Interviewer: The target is an ABC-type transport auxiliary lipoprotein component domain-containing protein from Alcaligenaceae, possibly a single domain of it: MLLLKTGRVLLAAMTLAGLTACATDAERYYSLQPAASGGADQTRTQDGFDYVISVRPVQVPAQLDRSQIVLKGRSGDVSVLNASLWASPLPDELRLAVSSVLTQRLGVPDLPLSAVPDGLRVWLVNLDVQRFDSVYNAASVIDVTWRLQGQTGTTDKAPTSVCRATMSKTVGTGLAPLIDTHRESLQVLAGLIAQQISAAQAQPNGNIAPPAQLNVPGLVFQGCAQAKA

The starting design is a 79-residue minibinder: SEWLLTLYRLTERQKRAMVRAARDNGLEVEVGPPTPNPDAVLDDAPDDDPDDERYVWQLNVRGFDDGEADRALLRRVPR

A model of the two together, with the target as the first chain:
């Protein structure tokens, strides 16, 4: 028994040396969420909200439904990066980025539907990302369709809007400027959603108007469809 | 539910195509007045472009239901 203990100690020492050699592998992780801002006090009073939001799972093209950053070359070739990753799968990164912008701008929490108190209005936010192009050293292109629905209780006559917009911006050299440009574009697009929710909350009937502030560099606003309650 | 689709910044070619498509499908379409195209290039370039895109149009389309609203925006909005 004592001789077996001595052999295990030597094997453990050799495995520890091997573990330190493996610690030289470095993957880089990137997030689309905006930098942390000073917190609003709106989250201190749970009874003080007139409404909440619920950002639903974000849909992306199947090719982009992964953690690896996918680059598009100028000639249309595609590179899947093995050592440069989103901090979570791209759909989750997009959901968190949009949630962060909306909660910060509106001063309300993002809750799962099951956590919404009875009788409180919830704004459902659904995004379908048509394009998320990371064109290396060239461009960021984000083409989204979003649906907004303001529910109080369970009615099929809730005000509803479906809009589509595209952000296209040139980017500087390197991966970090490309990702910074994606972040910036998401702030613009989520800002349109925040503007719509804020304006609809000011209306007695909750009807949703198209966003008003559309003169933003790189923004092309295709249109909106609205259903009256 | 009654839906209203609003399309923005259509060129005249796109407007004509959308008006025809809407009418062929029994939809009501209203054409707004033209406005200056914010993407128009103001220079001394040749004037022989057959599509003068100095103006853009807004369209309002009605007569479709919930399933059609999603398809109308997800499929294609003319450029």
């Amino acid at each position: 028994m004592l001789l077996l203990k001595t052999g295990r100690v030597l094997l453990a020492a050799m495995t520890l040396a091997g573990l330190t050699a493996c610690a030289t592998d470095a993957e880089r992780y990137y997030s689309l969420q905006p930098a942390a801002s000073g917190g609003a006090d709106q989250t201190r009073t749970q009874d003080g909200f007139d409404y909440v939001i619920s950002v639903r799972p974000v849909q992306v093209p199947a090719q982009l439904d992964r953690s690896q950053i996918v680059l598009k070359g100028r000639s249309g070739d595609v590179s899947v990066l093995n050592a440069s990753l989103w901090a979570s799968p791209l759909p989750d990164e997009l959901r968190l980025a949009v949630s962060s912008v909306l909660t910060q701008r509106l001063g309300v929490p993002d809750l799962p539907l099951s956590a919404v108190p009875d009788g409180l209005r919830v704004w459902l936010v659904n995004l379908d990302v048509q394009r998320f192009d990371s064109v290396y050293n060239a461009a960021s292109v984000i083409d989204v369709t979003w649906r907004l629905q303001g529910q109080t209780g369970t009615t099929d006559k809730a005000p509803t809007s479906v809009c589509r917009a595209t952000m296209s911006k040139t980017v500087g050299t390197g991966l970090a400027p490309l990702i910074d440009t994606h972040r910036e574009s998401l702030q613009v697009l989520a800002g349109l959603i925040a503007q719509q929710i804020s304006a609809a909350q000011a209306q007695p009937n909750g009807n949703i108007a198209p966003p008003a502030q559309l003169n933003v560099p790189g923004l092309v606003f295709q249109g909106c469809a609205q259903a009256k309650a | 539910s009654e839906w209203l689709l609003t399309l923005y910044r259509l060129t005249e070619r796109q407007k004509r195509a959308m008006v025809r498509a809407a009418r062929d499908n029994g939809l009501e379409v209203e054409v707004g007045p033209p406005t200056p195209n914010p993407d128009a290039v103001l220079d001394d370039a040749p004037d022989d472009d057959p599509d003068d895109e100095r103006y853009v149009w807004q369209l309002n389309v009605r007569g479709f239901d919930d399933g059609e609203a999603d398809r109308a925006l997800l499929r294609r909005v003319p450029r």

How does it sit on the target?

Designer: Its first strand pairs with a target strand, with binder L4, T6 and Y8 making backbone hydrogen bonds to target Q226, C224 and Q222. The side chains of binder W3, L5 and Y8 pack along that seam. From the binder's second helix, D70 forms a salt bridge with target R147, while L73 and L74 rest against the target's strands. Just beyond, binder V77 meets target Q222. These structures, and every gain, loss or lack of change described here, are computed estimates rather than measurements.

Interviewer: With that as the parent sequence, what does Y8N do?

Designer: It ranks lower. The tyrosine lies against target F221 and G223, and with asparagine the binder has no reliable placement. A small polar side chain probably cannot replace the ring on this nonpolar patch.

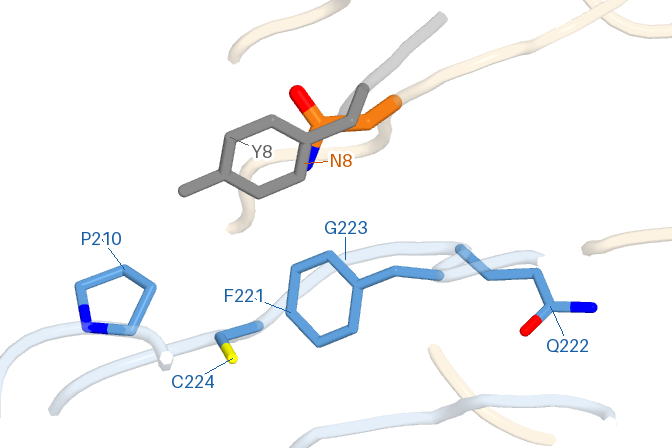
Y8N is shown with the old side chain in gray, the new one in orange, and target P210, F221, Q222, G223 and C224 in blue. The close-ups each come from a single predicted structure, whose polar contacts are dashed; the discussion ignores those that don't recur across predictions.

Interviewer: What about L73V, in the second helix?

Designer: The edit is predicted to be neutral, so leucine stays. Leucine touches target V162, C163 and G223, whereas the shorter valine makes no lasting contact. That packing appears dispensable here.

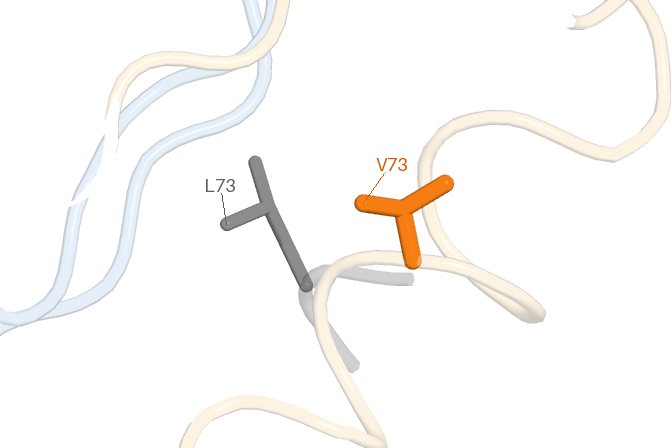
L73V is shown with the old binder laid onto the new pose and no target residue near enough to draw.

Interviewer: How does W3S fare in the first strand?

Designer: The modelled interface deteriorates. Tryptophan spreads across target T160, A225, Q226 and A227. Serine offers little surface to cover them, which may be why the binder's position becomes uncertain.

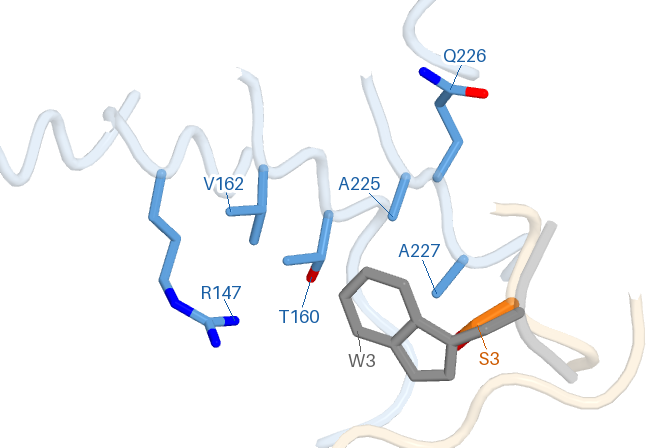
The W3S variant is laid onto the earlier pose, beside target R147, T160, V162 and A225 to A227.

Interviewer: And T6V, further along that strand?

Designer: It comes out behind in the prediction, with no dependable pose. Threonine bonds to target C224 through its backbone, which the similarly shaped valine could also do. The hydroxyl may matter, but the contacts do not show how.

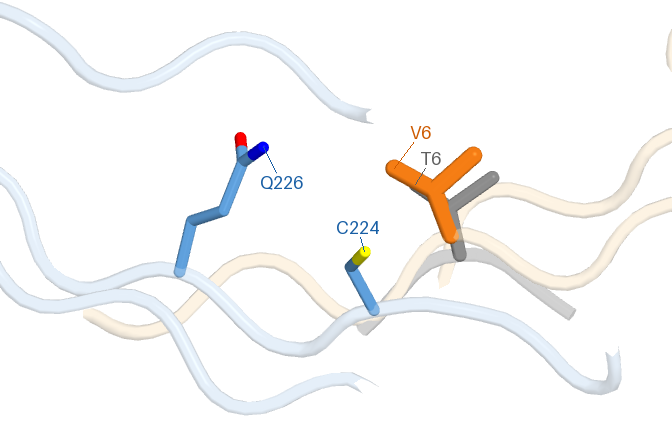
T6V appears with target C224 and Q226.

Interviewer: What happens with E2W?

Designer: It is predicted to be harmful. The glutamate only grazes target Q226, A227 and K228, yet tryptophan leaves the complex poorly defined. Perhaps a negative charge near that lysine suits the strand's end better than a bulky ring.

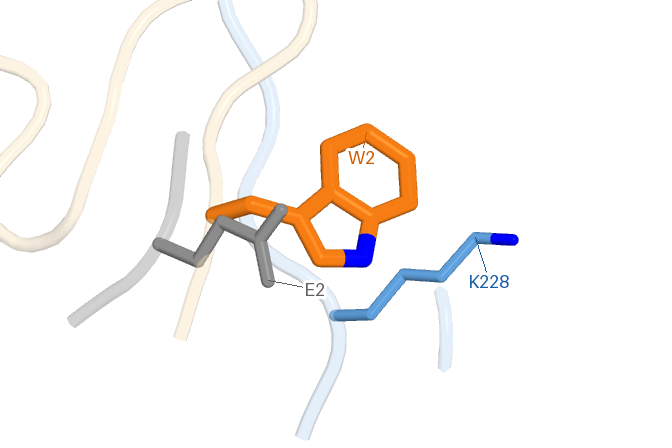
E2W is drawn beside target K228.

Interviewer: Back at binder position 8, how does Y8L compare?

Designer: It ranks below the parent sequence, and the binder cannot be placed with confidence. Since leucine and asparagine both fall short, hydrophobicity alone seems insufficient against target F221 and G223. Tyrosine's flat ring or longer reach may be what counts.

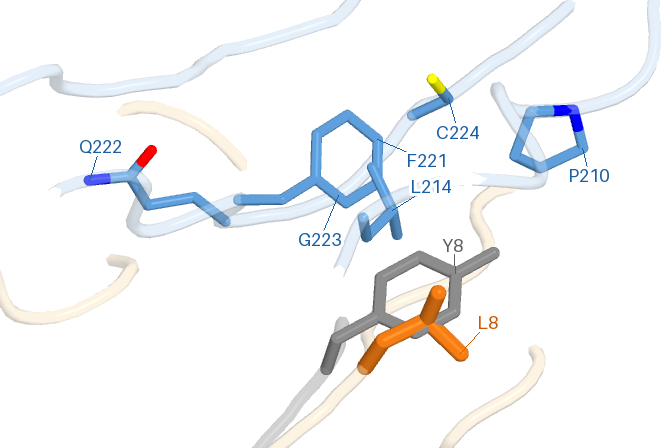
Y8L is shown among target P210, L214 and F221 to C224.

Interviewer: And the same side chain in W3L?

Designer: The prediction is deleterious. Leucine is nonpolar but much smaller than tryptophan, so it probably cannot span target T160 and A225 to A227. No trustworthy arrangement emerges.

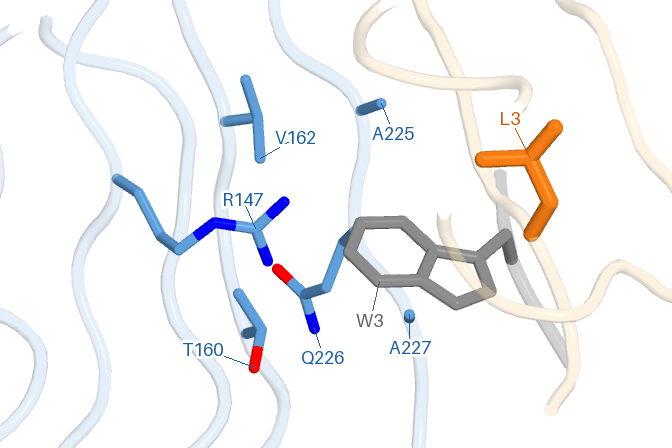
W3L appears with target R147, T160, V162 and A225 to A227.

Interviewer: What does an aromatic replacement, W3Y, give?

Designer: It also ranks lower, with an unsettled pose. Serine, leucine and tyrosine all trail tryptophan, suggesting that the surface around target T160 and A225 favors the broad double ring. The starting design remains the parent sequence.

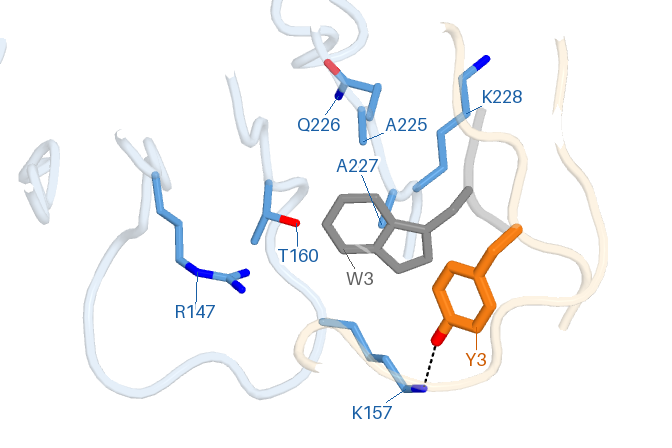
W3Y is shown with target R147, K157, T160 and A225 to K228.

Interviewer: How does D70L do in the second helix?

Designer: The modelled interface improves greatly. Aspartate's salt bridge to target R147 gives way to leucine packing against target V162 and A225. The pose also shifts: binder L74 leaves target T145 for V162, C163 and R164, and binder L73 loses target V162. A nonpolar side chain seems to suit this patch, though the repositioning may contribute too. D70L is carried into the parent sequence.

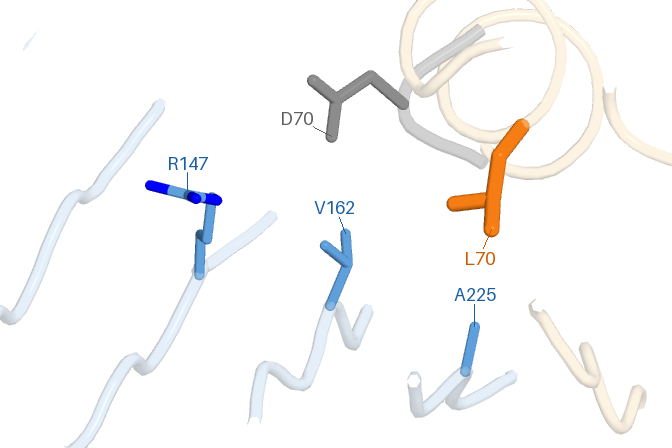
D70L is drawn with target R147, V162 and A225.

Interviewer: On that background, what is the effect of L5V?

Designer: It comes out far behind in the prediction. Leucine rests on target A225, and with valine the docking becomes unreliable. Although valine generally suits strands, it may be too short to fill this space. Leucine stays.

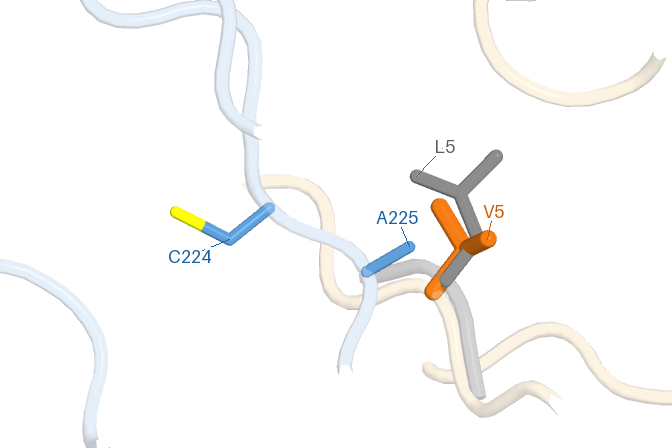
L5V appears beside target C224 and A225.

Interviewer: What about F64D, in a binder loop?

Designer: It is predicted to be beneficial. Neither side chain holds a consistent contact with the target. Elsewhere, binder L74 gains target Q222, binder L70 loses its packing against target V162 and A225, and binder R75 loses a salt bridge to target D128. These changes do not readily explain the gain. The parent sequence is now F64D/D70L.

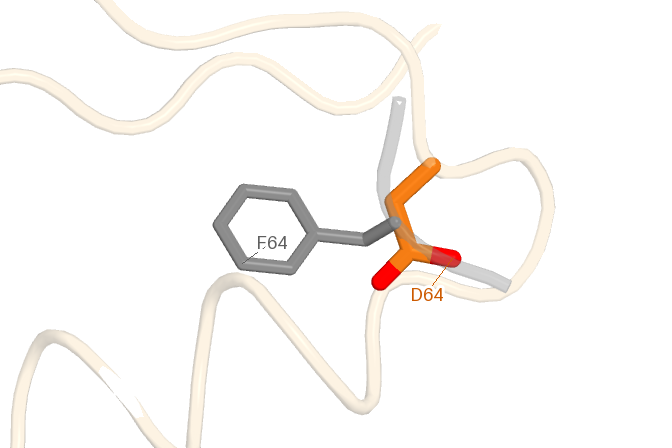
F64D is shown with no target residue within drawing distance.

Interviewer: How does the E2T trial turn out?

Designer: It ranks about level, and glutamate is retained. Both side chains only brush target Q226, A227 and K228. The charge therefore looks optional in this background, and tryptophan's earlier trouble may have come from its bulk.

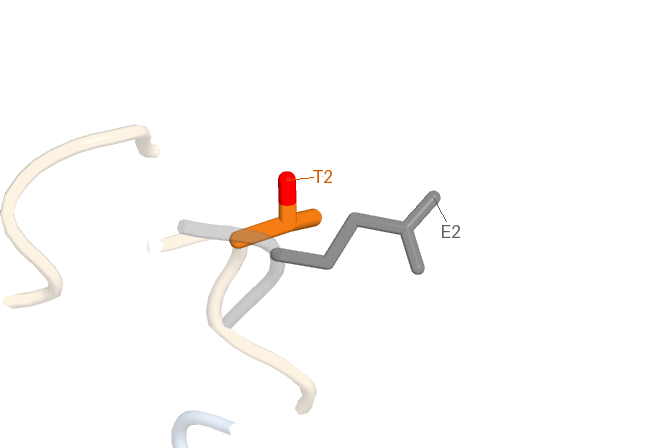
E2T is shown without target residues, as none lies close enough.

Interviewer: And R75W, in the second helix?

Designer: The modelled interface ranks much the same. Tryptophan preserves the backbone hydrogen bonds to target Q130 and R164 and adds packing against target D128, Q130 and T145. The extra contact brings no clear advantage, so arginine stays.

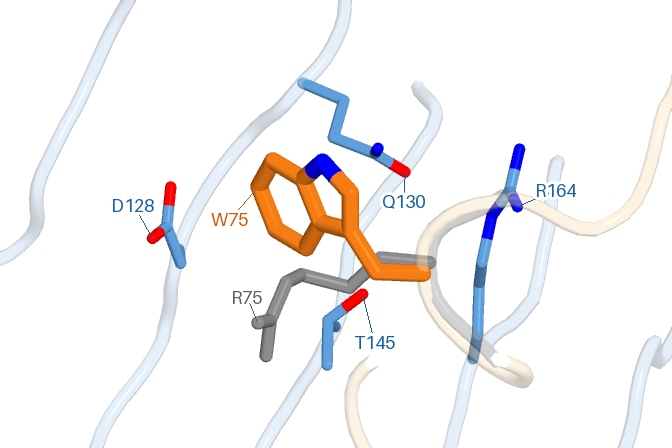
R75W is drawn among target D128, Q130, T145 and R164.

Interviewer: What does L70E do?

Designer: It is predicted to be very harmful. In this parent the leucine only skims target A225, yet glutamate leaves no convincing pose. Both acidic residues fare much worse than leucine here, possibly because a charge is costly to shield from water beside a nonpolar surface. Leucine is kept.

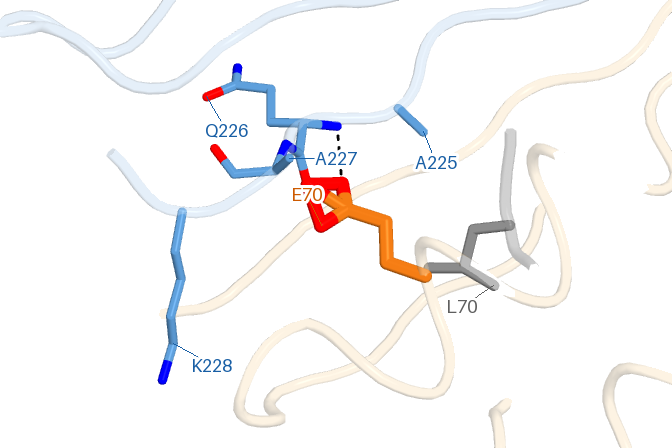
L70E appears with target A225, Q226, A227 and K228.

Interviewer: Returning to the first strand, how about L4M?

Designer: It is predicted to be harmless but no better, and is not carried forward. Methionine keeps the backbone hydrogen bond to target Q226, and binder R75 regains its salt bridge to target D128. The backbone probably matters more here than the choice between these similar side chains.

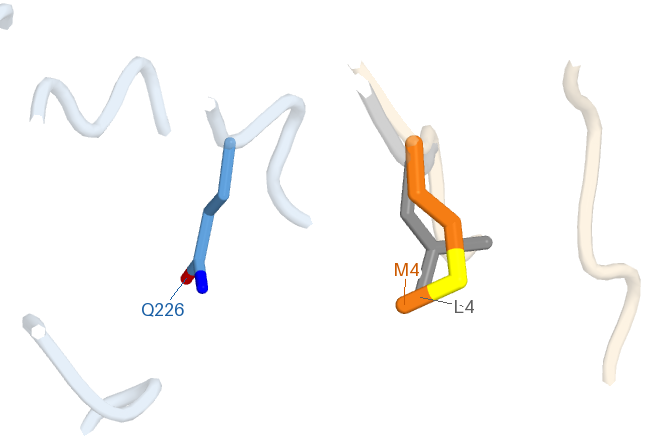
L4M is shown next to target Q226.

Interviewer: What happens with R71I, in the second helix?

Designer: It ranks higher and joins the parent sequence. Arginine lies against target V162, while isoleucine reaches both V162 and T145, whose methyl groups plausibly favor a compact nonpolar neighbor. Binder E2 also gains a backbone hydrogen bond, packing and a salt bridge with target K228, while binder L74 stops packing against target R164 and Q222. The benefit may thus be partly indirect.

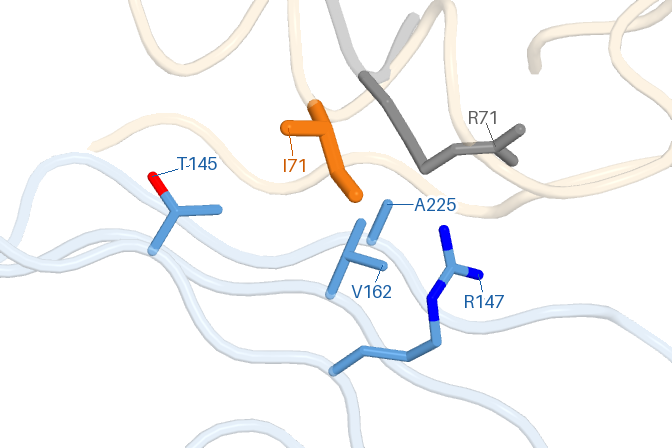
R71I is drawn with target T145, R147, V162 and A225.

Interviewer: Which design is best overall?

Designer: F64D/D70L/R71I, which ranks far above the start and has a confidently predicted interface: SEWLLTLYRLTERQKRAMVRAARDNGLEVEVGPPTPNPDAVLDDAPDDDPDDERYVWQLNVRGDDDGEALIALLRRVPR

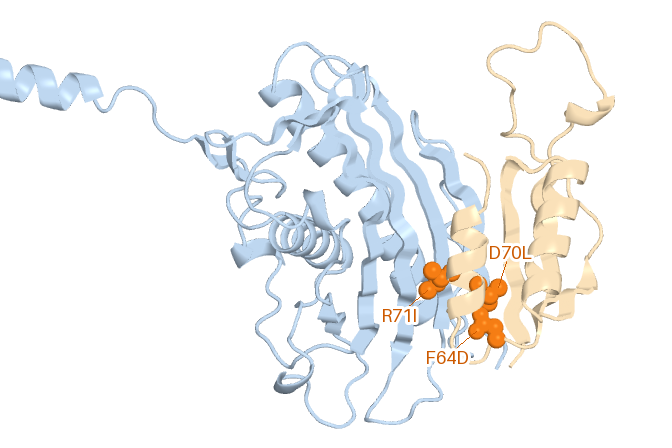
The whole final complex has the target in pale blue, the binder in pale orange, and the F64D/D70L/R71I side chains as orange spheres.

Interviewer: So what does this target want from a binder?

Designer: The predictions favor a paired strand with a nonpolar helix face beside it. Binder E2, L4, T6 and Y8 bond through their backbones to target K228, Q226, C224 and Q222. Along that binder strand, the preferred side chains are tryptophan at 3 over target T160 and A225 to A227, leucine at 5 on target A225, threonine at 6, and tyrosine at 8 against target L214, F221 and G223.

On the helix, they favor leucine at 70 against target A225 and isoleucine at 71 against target T145 and V162, with binder L74 packed alongside. Polar contacts surround these, including salt bridges from binder E68 and R75 to target R147 and D128, and bonds from the binder's backbone to target R164. Aspartate is preferred to phenylalanine at binder position 64, for unclear reasons.

The binder tolerates E2T, L4M, L73V and R75W in the backgrounds tried, without gaining from them. The predictions argue against smaller side chains at binder positions 3, 5 and 8, valine at 6, tryptophan at 2, and a negative charge at 70.